# Mutating an antibody Fv against a DUF1292 protein

The target was a DUF1292 domain-containing protein from Bacillales.

Target sequence: MSIPLELDGAKVLKYTKNDTTKQLSLMVFEEEDGSTNEVPITALAIAQYDKDDRYYLFLCDQDWEVQNDYLLDSIEECISFAEDFGIFNEDWSER

Starting Fv, with the heavy chain (HC) and light chain (LC) each numbered sequentially: VH: QVQLVQSGAEVRKPGASVKVSCKASGDISRNNAISWVRQAPGQGLEWMGSIMMMFGVTAYAQKFQGRVTITADESTSTAYMELSSLRSEDTAIYYCARRDFDLNGMDSWGKGTLVTVSS VL: DIQMTQSPSTLSASIGDRVTITCRASEGVLSLVAWYQQKPGKAPKLLIYKAGNLASGAPSRFSGSGSGTDFTLTISSLQPDDFATYYCQQSYSKPLTFGGGTKLEIK

Computed backbone of the complex, before any changes:
Amino acid sequence: MSIPLELDGAKVLKYTKNDTTKQLSLMVFEEEDGSTNEVPITALAIAQYDKDDRYYLFLCDQDWEVQNDYLLDSIEECISFAEDFGIFNEDWSER
Amino acid sequence: QVQLVQSGAEVRKPGASVKVSCKASGDISRNNAISWVRQAPGQGLEWMGSIMMMFGVTAYAQKFQGRVTITADESTSTAYMELSSLRSEDTAIYYCARRDFDLNGMDSWGKGTLVTVSS
Amino acid sequence: DIQMTQSPSTLSASIGDRVTITCRASEGVLSLVAWYQQKPGKAPKLLIYKAGNLASGAPSRFSGSGSGTDFTLTISSLQPDDFATYYCQQSYSKPLTFGGGTKLEIK
């Protein structure tokens, strides 16, 4: 599955394989009627907005839709933080 | 802030398992992980692993891989650490601590749970 | 695993002294080092995060510095409440690892 050039308007710098058979985590959202909606997270990406000197770590679903994010000071910190999701240095691809 | 309340002291024989609980007094956010850190008598601190409760994602120190299982019940804001195949050298105080990712530090700690492993 | 070598292991000092404790990482850890204070029978308490930032509720006499591999914790004027064991900890790479500790004793 090809990653878009941008995610949520930010330029993608690094990304992981988006493997729909391997779930990194599960996002749970509460709907207006009180029911819940579960969205598997299957990939991570590191992206940067134009004119921003910080970096987003994006948590993406199988369609590369951003479901959650973290804002960090450097690419190295994004890579460090991704270890909490079982993503290690060798899992990253350059754009 | 967050208060972490741990279950009481445990005594076990070698080969048994123990499960320690850690209840958070408030919501644990996506910026937090609950970590488990142990301290043997007179010794330093040793990180065992963690769970991001919101995501259900765990990480383990390789030393404990296969013997430790960290779980959580988000509805009760409670994390659990289960250590199996206990040995006498597992006698320690087991702490849970909240790691805050903005700080990259453990800013709230439980009072610890003494686990004693003796024949 | 990244080893954190802390020194000295024991330090004796008097009230009012300036105290410095050091920690060296076996690999670069950026500035992702925290310092904790632990008193006997108590859980550790966060003092410094990201090498140089004072934690909420920590006294201003505590400061930290360093990046890469070499880190210091400084107490500018030692108070009676500061006699405890201090630990550094890196959070750059899993497993998270602590230094061996520095026991600060009254002289």
């Amino acid at each position: 599955m090809s990653i878009p050039l941008e995610l949520d308007g930010a330029k993608v710098l690094k990304y992981t394989k988006n493997d729909t058979t391997k779930q990194l985590s599960l996002m749970v959202f509460e709907e207006e009627d009180g029911s819940t909606n579960e969205v598997p997270i299957t990939a991570l990406a590191i992206a940067q907005y134009d004119k921003d000197d910080r970096y987003y770590l994006f948590l993406c679903d199988q369609d590369w839709e951003v479901q959650n994010d973290y804002l960090l000071d450097s690419i190295e910190e994004c890579i460090s933080f991704a270890e909490d999701f079982g993503i290690f240095n060798e899992d990253w691809s350059e754009r | 802030q967050v208060q972490l309340v741990q279950s009481g002291a445990e005594v076990r024989k070698p080969g048994a398992s123990v499960k320690v609980s850690c209840k958070a007094s408030g919501d644990i956010s996506r910026n937090n992980a609950i970590s488990w850190v142990r301290q043997a008598p007179g010794q330093g601190l040793e990180w065992m692993g963690s769970i991001m409760m919101m995501f259900g994602v765990t990480a383990y120190a390789q030393k404990f891989q296969g013997r430790v299982t960290i779980t959580a019940d988000e509805s009760t804001s409670t994390a659990y650490m289960e250590l199996s195949s206990l040995r006498s050298e597992d006698t320690a105080i087991y702490y849970c601590a909240r790691r805050d990712f903005d700080l990259n530090g453990m800013d709230s700690w439980g009072k610890g749970t003494l686990v004693t492993v003796s024949s | 695993d990244i080893q954190m070598t802390q020194s000295p292991s024991t330090l004796s000092a008097s009230i009012g002294d300036r105290v410095t404790i050091t920690c060296r990482a076996s690999e670069g850890v950026l500035s992702l080092v925290a310092w904790y204070q632990q008193k006997p029978g108590k859980a550790p308490k966060l003092l410094i995060y990201k090498a140089g930032n004072l934690a909420s509720g920590a006294p201003s006499r505590f400061s930290g510095s360093g990046s890469g591999t070499d880190f210091t914790l400084t107490i500018s004027s030692l108070q009676p409440d500061d006699f405890a064991t201090y630990y550094c900890q890196q959070s750059y790479s899993k497993p998270l690892t602590f230094g061996g500790g520095t026991k600060l004793e009254i002289k």

All structures and binding effects described here came from computation, not experiment.

1. The first variant carried LC S91T, at a CDR-L3 serine that only grazed target Ser80. Predicted binding was essentially unchanged. Threonine made the same marginal contact, so its extra methyl group apparently had little to press against. The starting sequence remained the working design.

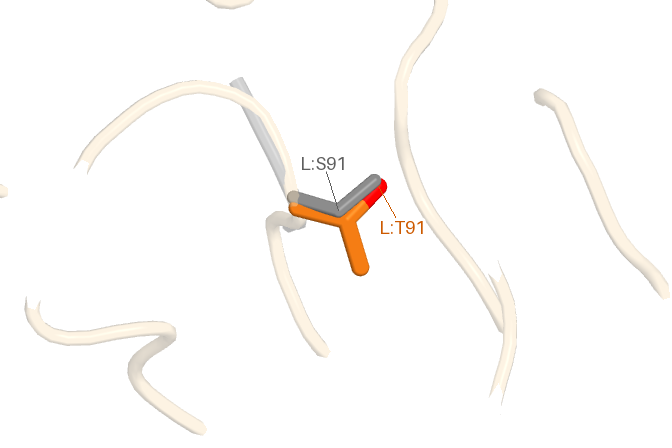
LC S91T, with no target residue near enough to draw; close-ups show old side chains in gray, new ones in orange and target residues in blue. Here and below, any dashes link polar atoms that lie close in one sampled model; some don't hold up in repeat predictions, and the text doesn't count them.

2. HC F101M replaced a CDR-H3 ring that lay against target Phe81 and Asp84. Predicted binding stayed about the same. Methionine lost Asp84 but kept Phe81, suggesting that a flexible nonpolar chain could do much of the ring's job. It was not retained.

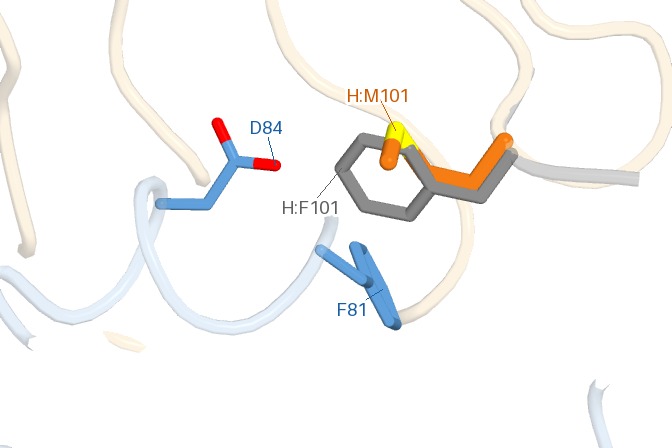
HC F101M beside target Phe81 and Asp84.

3. In CDR-H2, HC V57N changed a valine that packed against target Ser25 and Phe85. The mutation was predicted to improve binding. Asparagine still touched Phe85 and formed hydrogen bonds to target Ser25 and the Leu24 backbone. Its amide probably satisfied polar groups on this strand that valine could only cover. Although HC Arg30 lost contacts with target Asn68 and Asp69, V57N entered the working design.

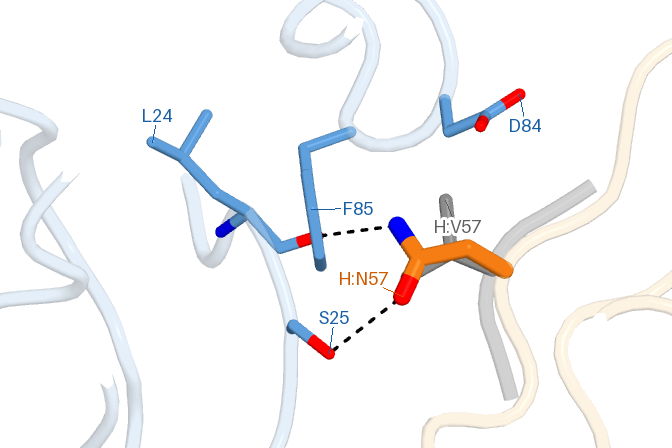
HC V57N with target Leu24, Ser25, Asp84 and Phe85.

4. HC N31I was combined with LC Y92W. HC Asn31 had brushed target Tyr70, while LC Tyr92 lay against target Ser80 and hydrogen-bonded to it through its backbone. Predicted binding was weaker. Tryptophan kept those contacts and reached target Glu76, but isoleucine found no steady partner, and neighboring HC Arg30 lost its backbone hydrogen bond to Tyr70. That loss may have mattered, though neither mutation could be blamed individually. Both were discarded.

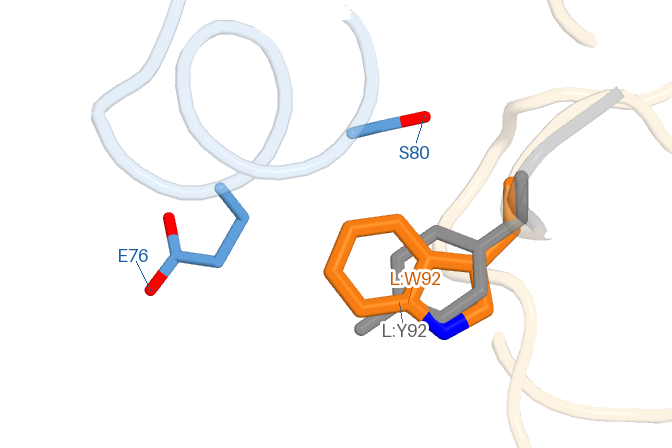
LC Y92W near target Glu76 and Ser80.

5. HC N57K and LC S93Y altered two hydrogen-bonding residues: HC Asn57 bonded to target Leu24 and Ser25 while touching Phe85, and LC Ser93 bonded to target Glu83. The pair was predicted to impair binding severely, and the Fv could not be placed with confidence. Larger side chains may have disrupted either short polar link, but no reliable contacts were available to show this. The working design stood.

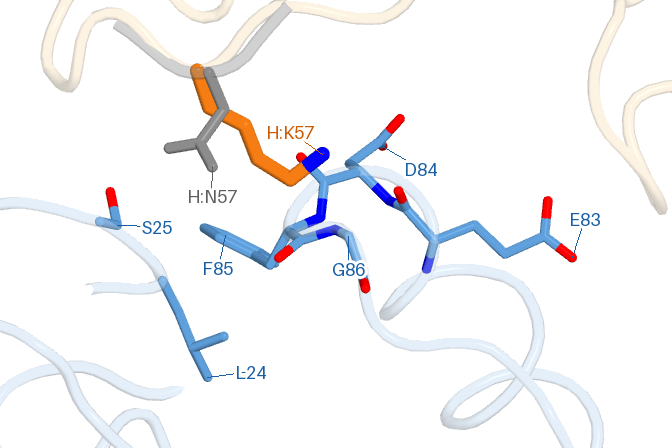
HC N57K, laid onto the earlier design's pose, with target Leu24, Ser25, Asp84 and Phe85.

6. HC F101Y added a hydroxyl to the ring resting on target Phe81 and Asp84. There was no appreciable change in predicted binding. Tyrosine preserved both contacts and hydrogen-bonded to Asp84, but the new bond may only have repaid the cost of stripping water from its partners. Phenylalanine stayed.

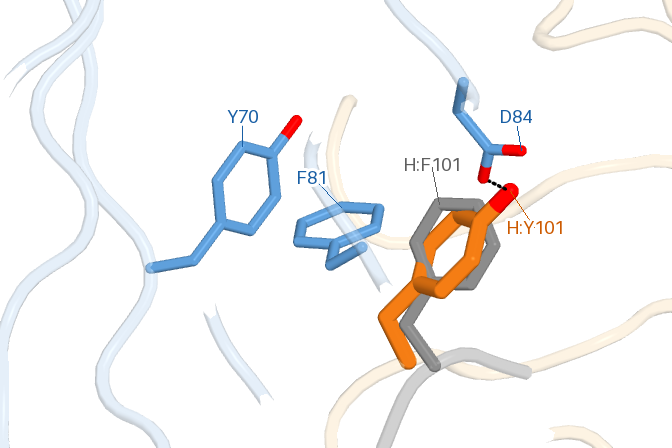
HC F101Y among target Tyr70, Phe81 and Asp84.

7. HC N104F changed a CDR-H3 asparagine that had no stable contact with the target. Predicted binding was stronger. The ring packed against target Glu77, while HC Met52 gained contact with target Phe81 and LC Lys94 engaged target Glu83 more closely. The large side chain probably filled unused space beside the target's helix. N104F joined V57N in the working design.

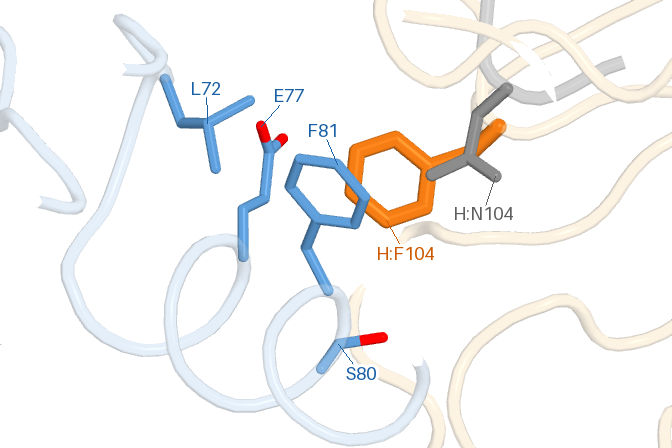
HC N104F with target Leu72, Glu77, Ser80 and Phe81.

8. The next variant paired HC N31I with HC N57S. Asn31 had only skimmed target Tyr70, whereas Asn57 hydrogen-bonded to target Leu24 and Ser25. Predicted binding was much weaker. Isoleucine again lacked a steady contact, and serine bonded to the backbone of target Asp84 instead of the strand. Serine may have been too short to bridge the same gap, although N31I could also have contributed. Neither was kept.

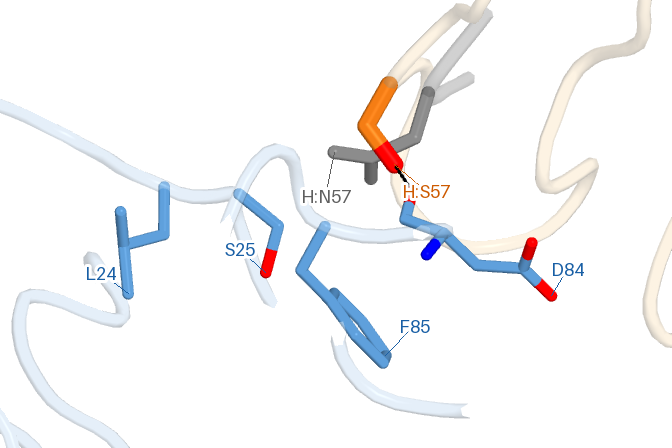
HC N57S with target Leu24, Ser25, Asp84 and Phe85.

9. HC N31D put a negative charge on the CDR-H1 residue at the fringe of target Tyr70. Predicted binding held roughly level. Aspartate packed against Tyr70, and HC Phe101 reached target Tyr70 and Leu72 but left Asp84. HC Arg30 lost its backbone bond to Tyr70. These gains and losses may have canceled, and Asn31 remained.

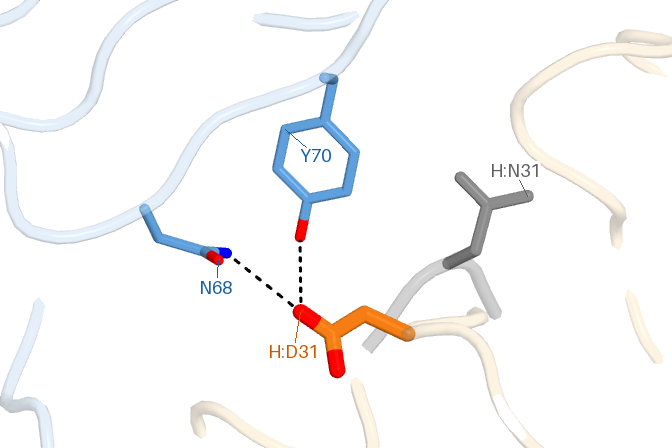
HC N31D near target Asn68 and Tyr70.

10. LC K94R replaced a CDR-L3 lysine that formed a salt bridge with target Asp84, hydrogen-bonded to Glu83 and packed against both. The mutation had little effect on predicted binding. Arginine kept these interactions and added a salt bridge to Glu83. Ion pairs near solvent often contribute little, which may explain the result. The working design kept lysine.

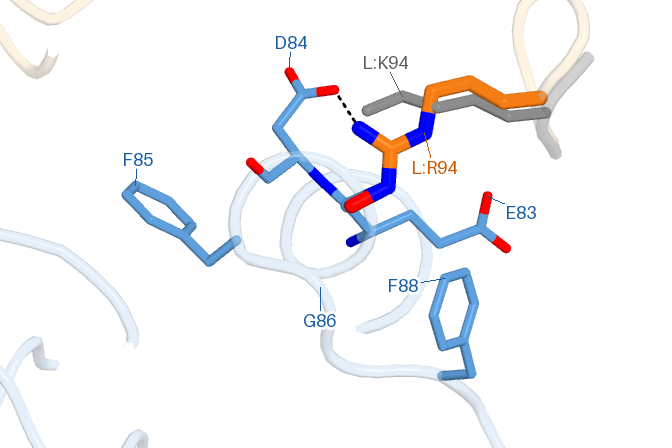
LC K94R beside target Glu83, Asp84 and Phe85.

11. HC F104L exchanged the ring lying on target Glu77 for a branched aliphatic chain. This was predicted to impair binding greatly. Leucine made no lasting target contact, and the contacts that HC Met52 and LC Lys94 had gained with N104F disappeared. Hydrophobicity alone thus seemed insufficient; the position probably needed the reach or flat face of the ring. Phe104 was preserved.

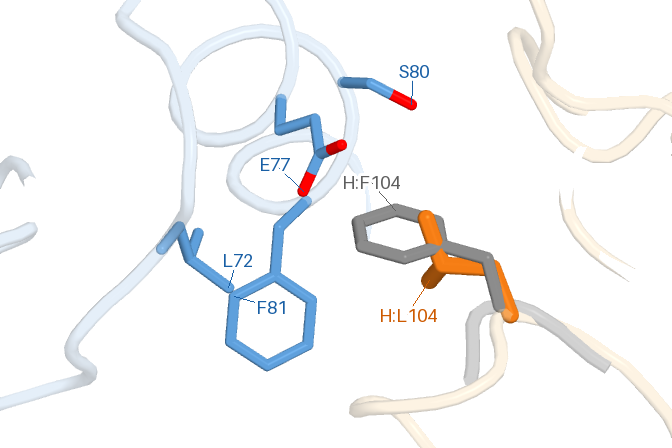
HC F104L with target Leu72, Glu77, Ser80 and Phe81.

12. HC F104L was then combined with LC L30R, changing the residues that touched target Glu77 and Glu76, respectively. Predicted binding was far weaker, and no dependable pose emerged. F104L alone had produced a large loss, so the effect of arginine was unclear, except that placing it near an acidic patch did not rescue the variant. Both mutations were dropped.

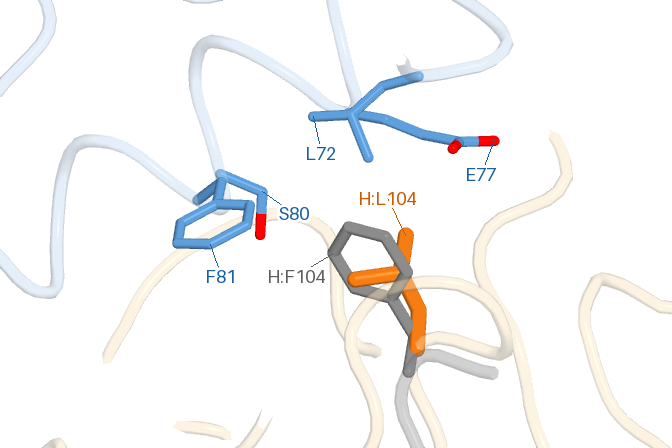
HC F104L from the double mutant, with target Leu72, Glu77, Ser80 and Phe81.

13. HC R30L and LC K94Q removed two positive charges. HC Arg30 had packed against and hydrogen-bonded to target Asn68, with a backbone bond to Tyr70; LC Lys94 had engaged target Glu83 and formed a salt bridge with Asp84. Together they were predicted to improve binding. Leucine had no steady contact, but HC Asn31 took over the backbone bond to Tyr70 and packed against it, while HC Phe55 reached Asn68. Glutamine kept a backbone bond to Glu83 and hydrogen-bonded to Asp84. CDR-H1 may have settled more favorably, but neither mutation was tested alone. Both entered the working design.

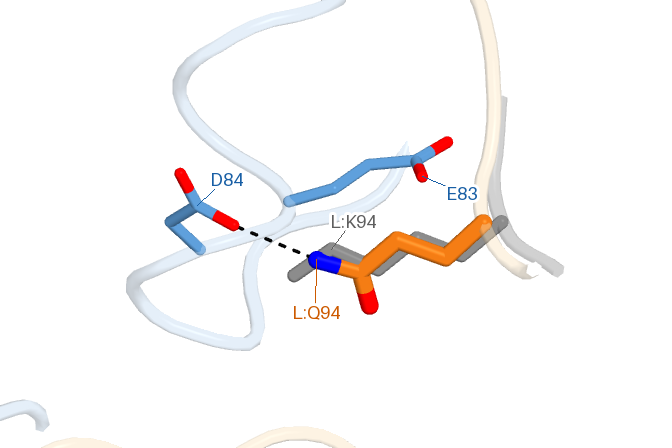
LC K94Q beside target Glu83 and Asp84.

14. HC M52R was paired with HC F104N. Met52, in CDR-H2, had packed against target Phe81 and Asp84, and Phe104 against target Glu77 and Phe81. Predicted binding was substantially weaker. The Fv shifted: arginine hydrogen-bonded to target Leu24 and Ser25 and touched Phe85, asparagine had no stable partner, and HC Phe55 lost target Met27 and Leu59. Reversing the favorable N104F probably contributed, and a charge beside Phe81 may have added to the cost. The variant was set aside.

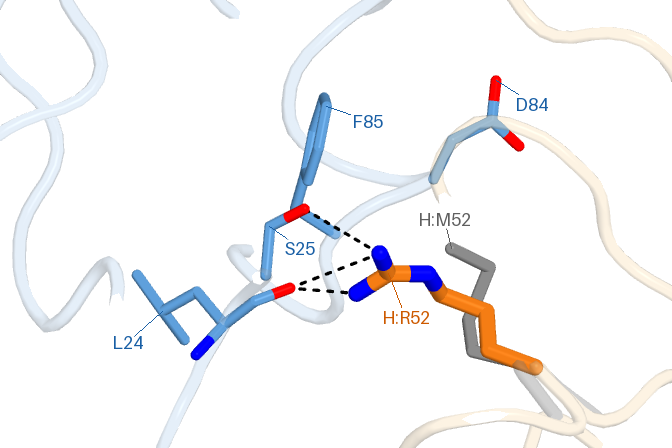
HC M52R, with the old binder laid onto the new pose, near target Leu24, Ser25, Asp84 and Phe85.

15. LC Q94R restored a positive charge where glutamine contacted target Glu83 and Asp84. Predicted binding was similar. Arginine formed a salt bridge with Asp84, kept the backbone bond to Glu83 and hydrogen-bonded to the backbone of target Ser80. Charge here seemed dispensable, hinting that the gain in variant 13 owed more to HC R30L. Glutamine stayed.

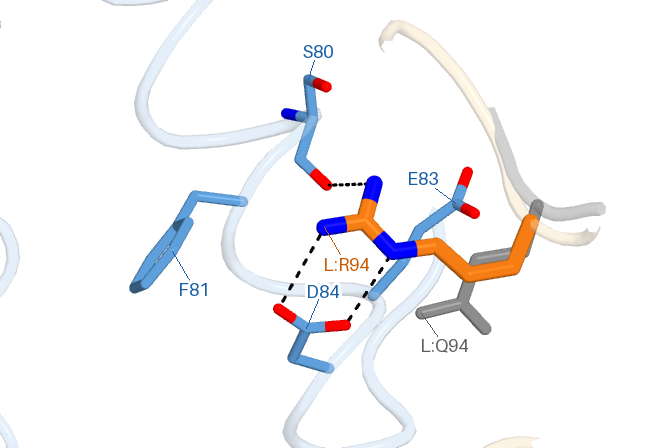
LC Q94R with target Ser80, Phe81, Glu83 and Asp84.

16. HC F55L shrank a CDR-H2 residue that touched target Met27, Leu59, Asn68, Tyr70 and Phe85. Predicted binding scarcely moved. Leucine retained only Phe85, while HC Met52 also reached that residue and HC Leu30 took over the backbone bond to Tyr70. The contacts did not readily explain why so much lost packing cost so little. Phe55 was kept.

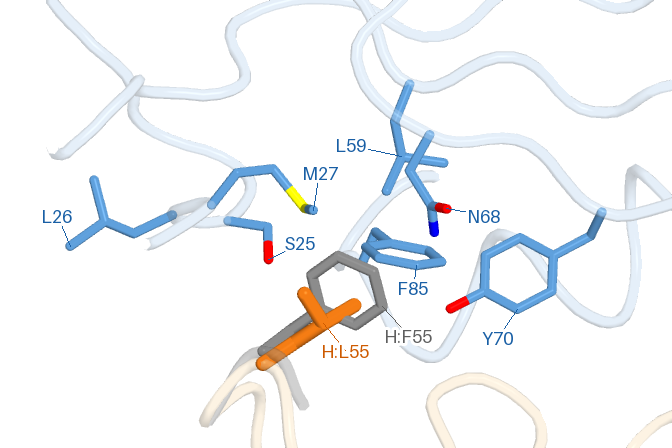
HC F55L among target Met27, Leu59, Asn68, Tyr70 and Phe85.

17. HC N31D and HC F101Y were combined. Asn31 had packed against target Tyr70 and bonded to it through its backbone, and Phe101 had touched target Tyr70 and Phe81. Predicted binding was again about the same. Both replacements preserved these contacts, and tyrosine also reached target Leu72. As when tried separately, these conservative mutations appeared to be tolerated without benefit, and they were not adopted.

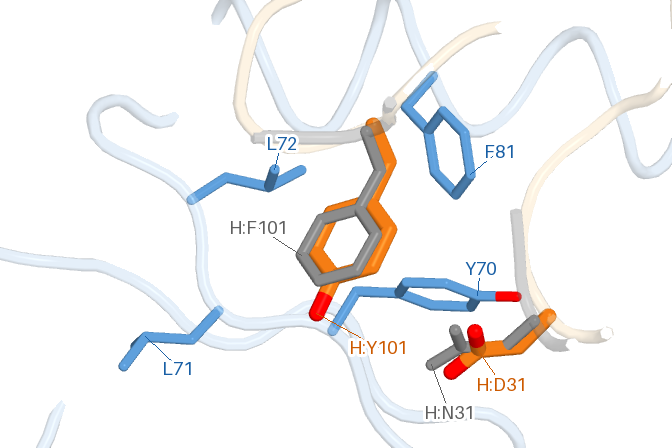
HC F101Y and HC N31D with target Tyr70, Leu71, Leu72 and Phe81.

The best design was variant 13, carrying HC R30L, V57N and N104F with LC K94Q. Its predicted binding was much stronger than that of the starting Fv, and its interface was modelled with confidence.

Final sequence: VH: QVQLVQSGAEVRKPGASVKVSCKASGDISLNNAISWVRQAPGQGLEWMGSIMMMFGNTAYAQKFQGRVTITADESTSTAYMELSSLRSEDTAIYYCARRDFDLFGMDSWGKGTLVTVSS VL: DIQMTQSPSTLSASIGDRVTITCRASEGVLSLVAWYQQKPGKAPKLLIYKAGNLASGAPSRFSGSGSGTDFTLTISSLQPDDFATYYCQQSYSQPLTFGGGTKLEIK

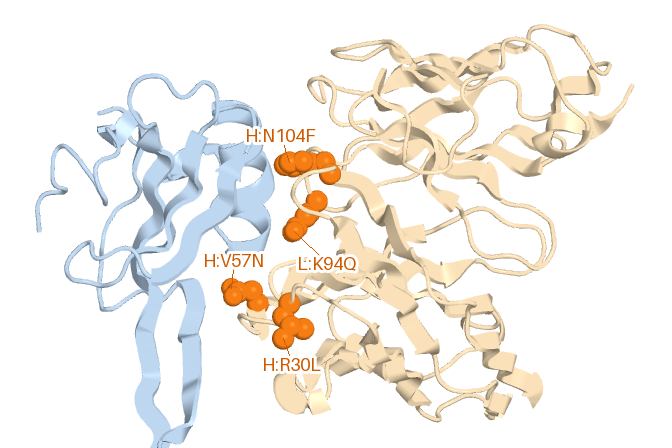
The final complex, with the target in pale blue, the binder in pale orange and side chains that differ from the start as orange spheres.

Overall, the predictions favored an aromatic ring at HC 104, against target Glu77 and Phe81, and asparagine at HC 57, hydrogen-bonded to target Leu24 and Ser25. Around these, HC Met52, Phe55 and Phe101 covered a largely nonpolar surface including target Met27, Leu59, Tyr70, Phe81 and Phe85. HC 55 tolerated leucine, and HC 101 tolerated methionine or tyrosine. Asparagine or aspartate suited HC 31 beside target Tyr70, with leucine at HC 30 favored in combination with LC Gln94.

At the target's acidic residues, the final model paired HC Arg99 with Asp84 and LC Lys50 with Asp73 and Glu77, though neither was varied. LC Tyr92, Ser93 and Gln94 hydrogen-bonded along target Ser80, Glu83 and Asp84, where a long polar side chain at LC 94 sufficed and extra salt bridges brought no predicted gain. The predictions most clearly disfavored leucine at HC 104. They also argued against giving up HC Asn57 or introducing HC Ile31 or Arg52, although those losses arose only in double mutants.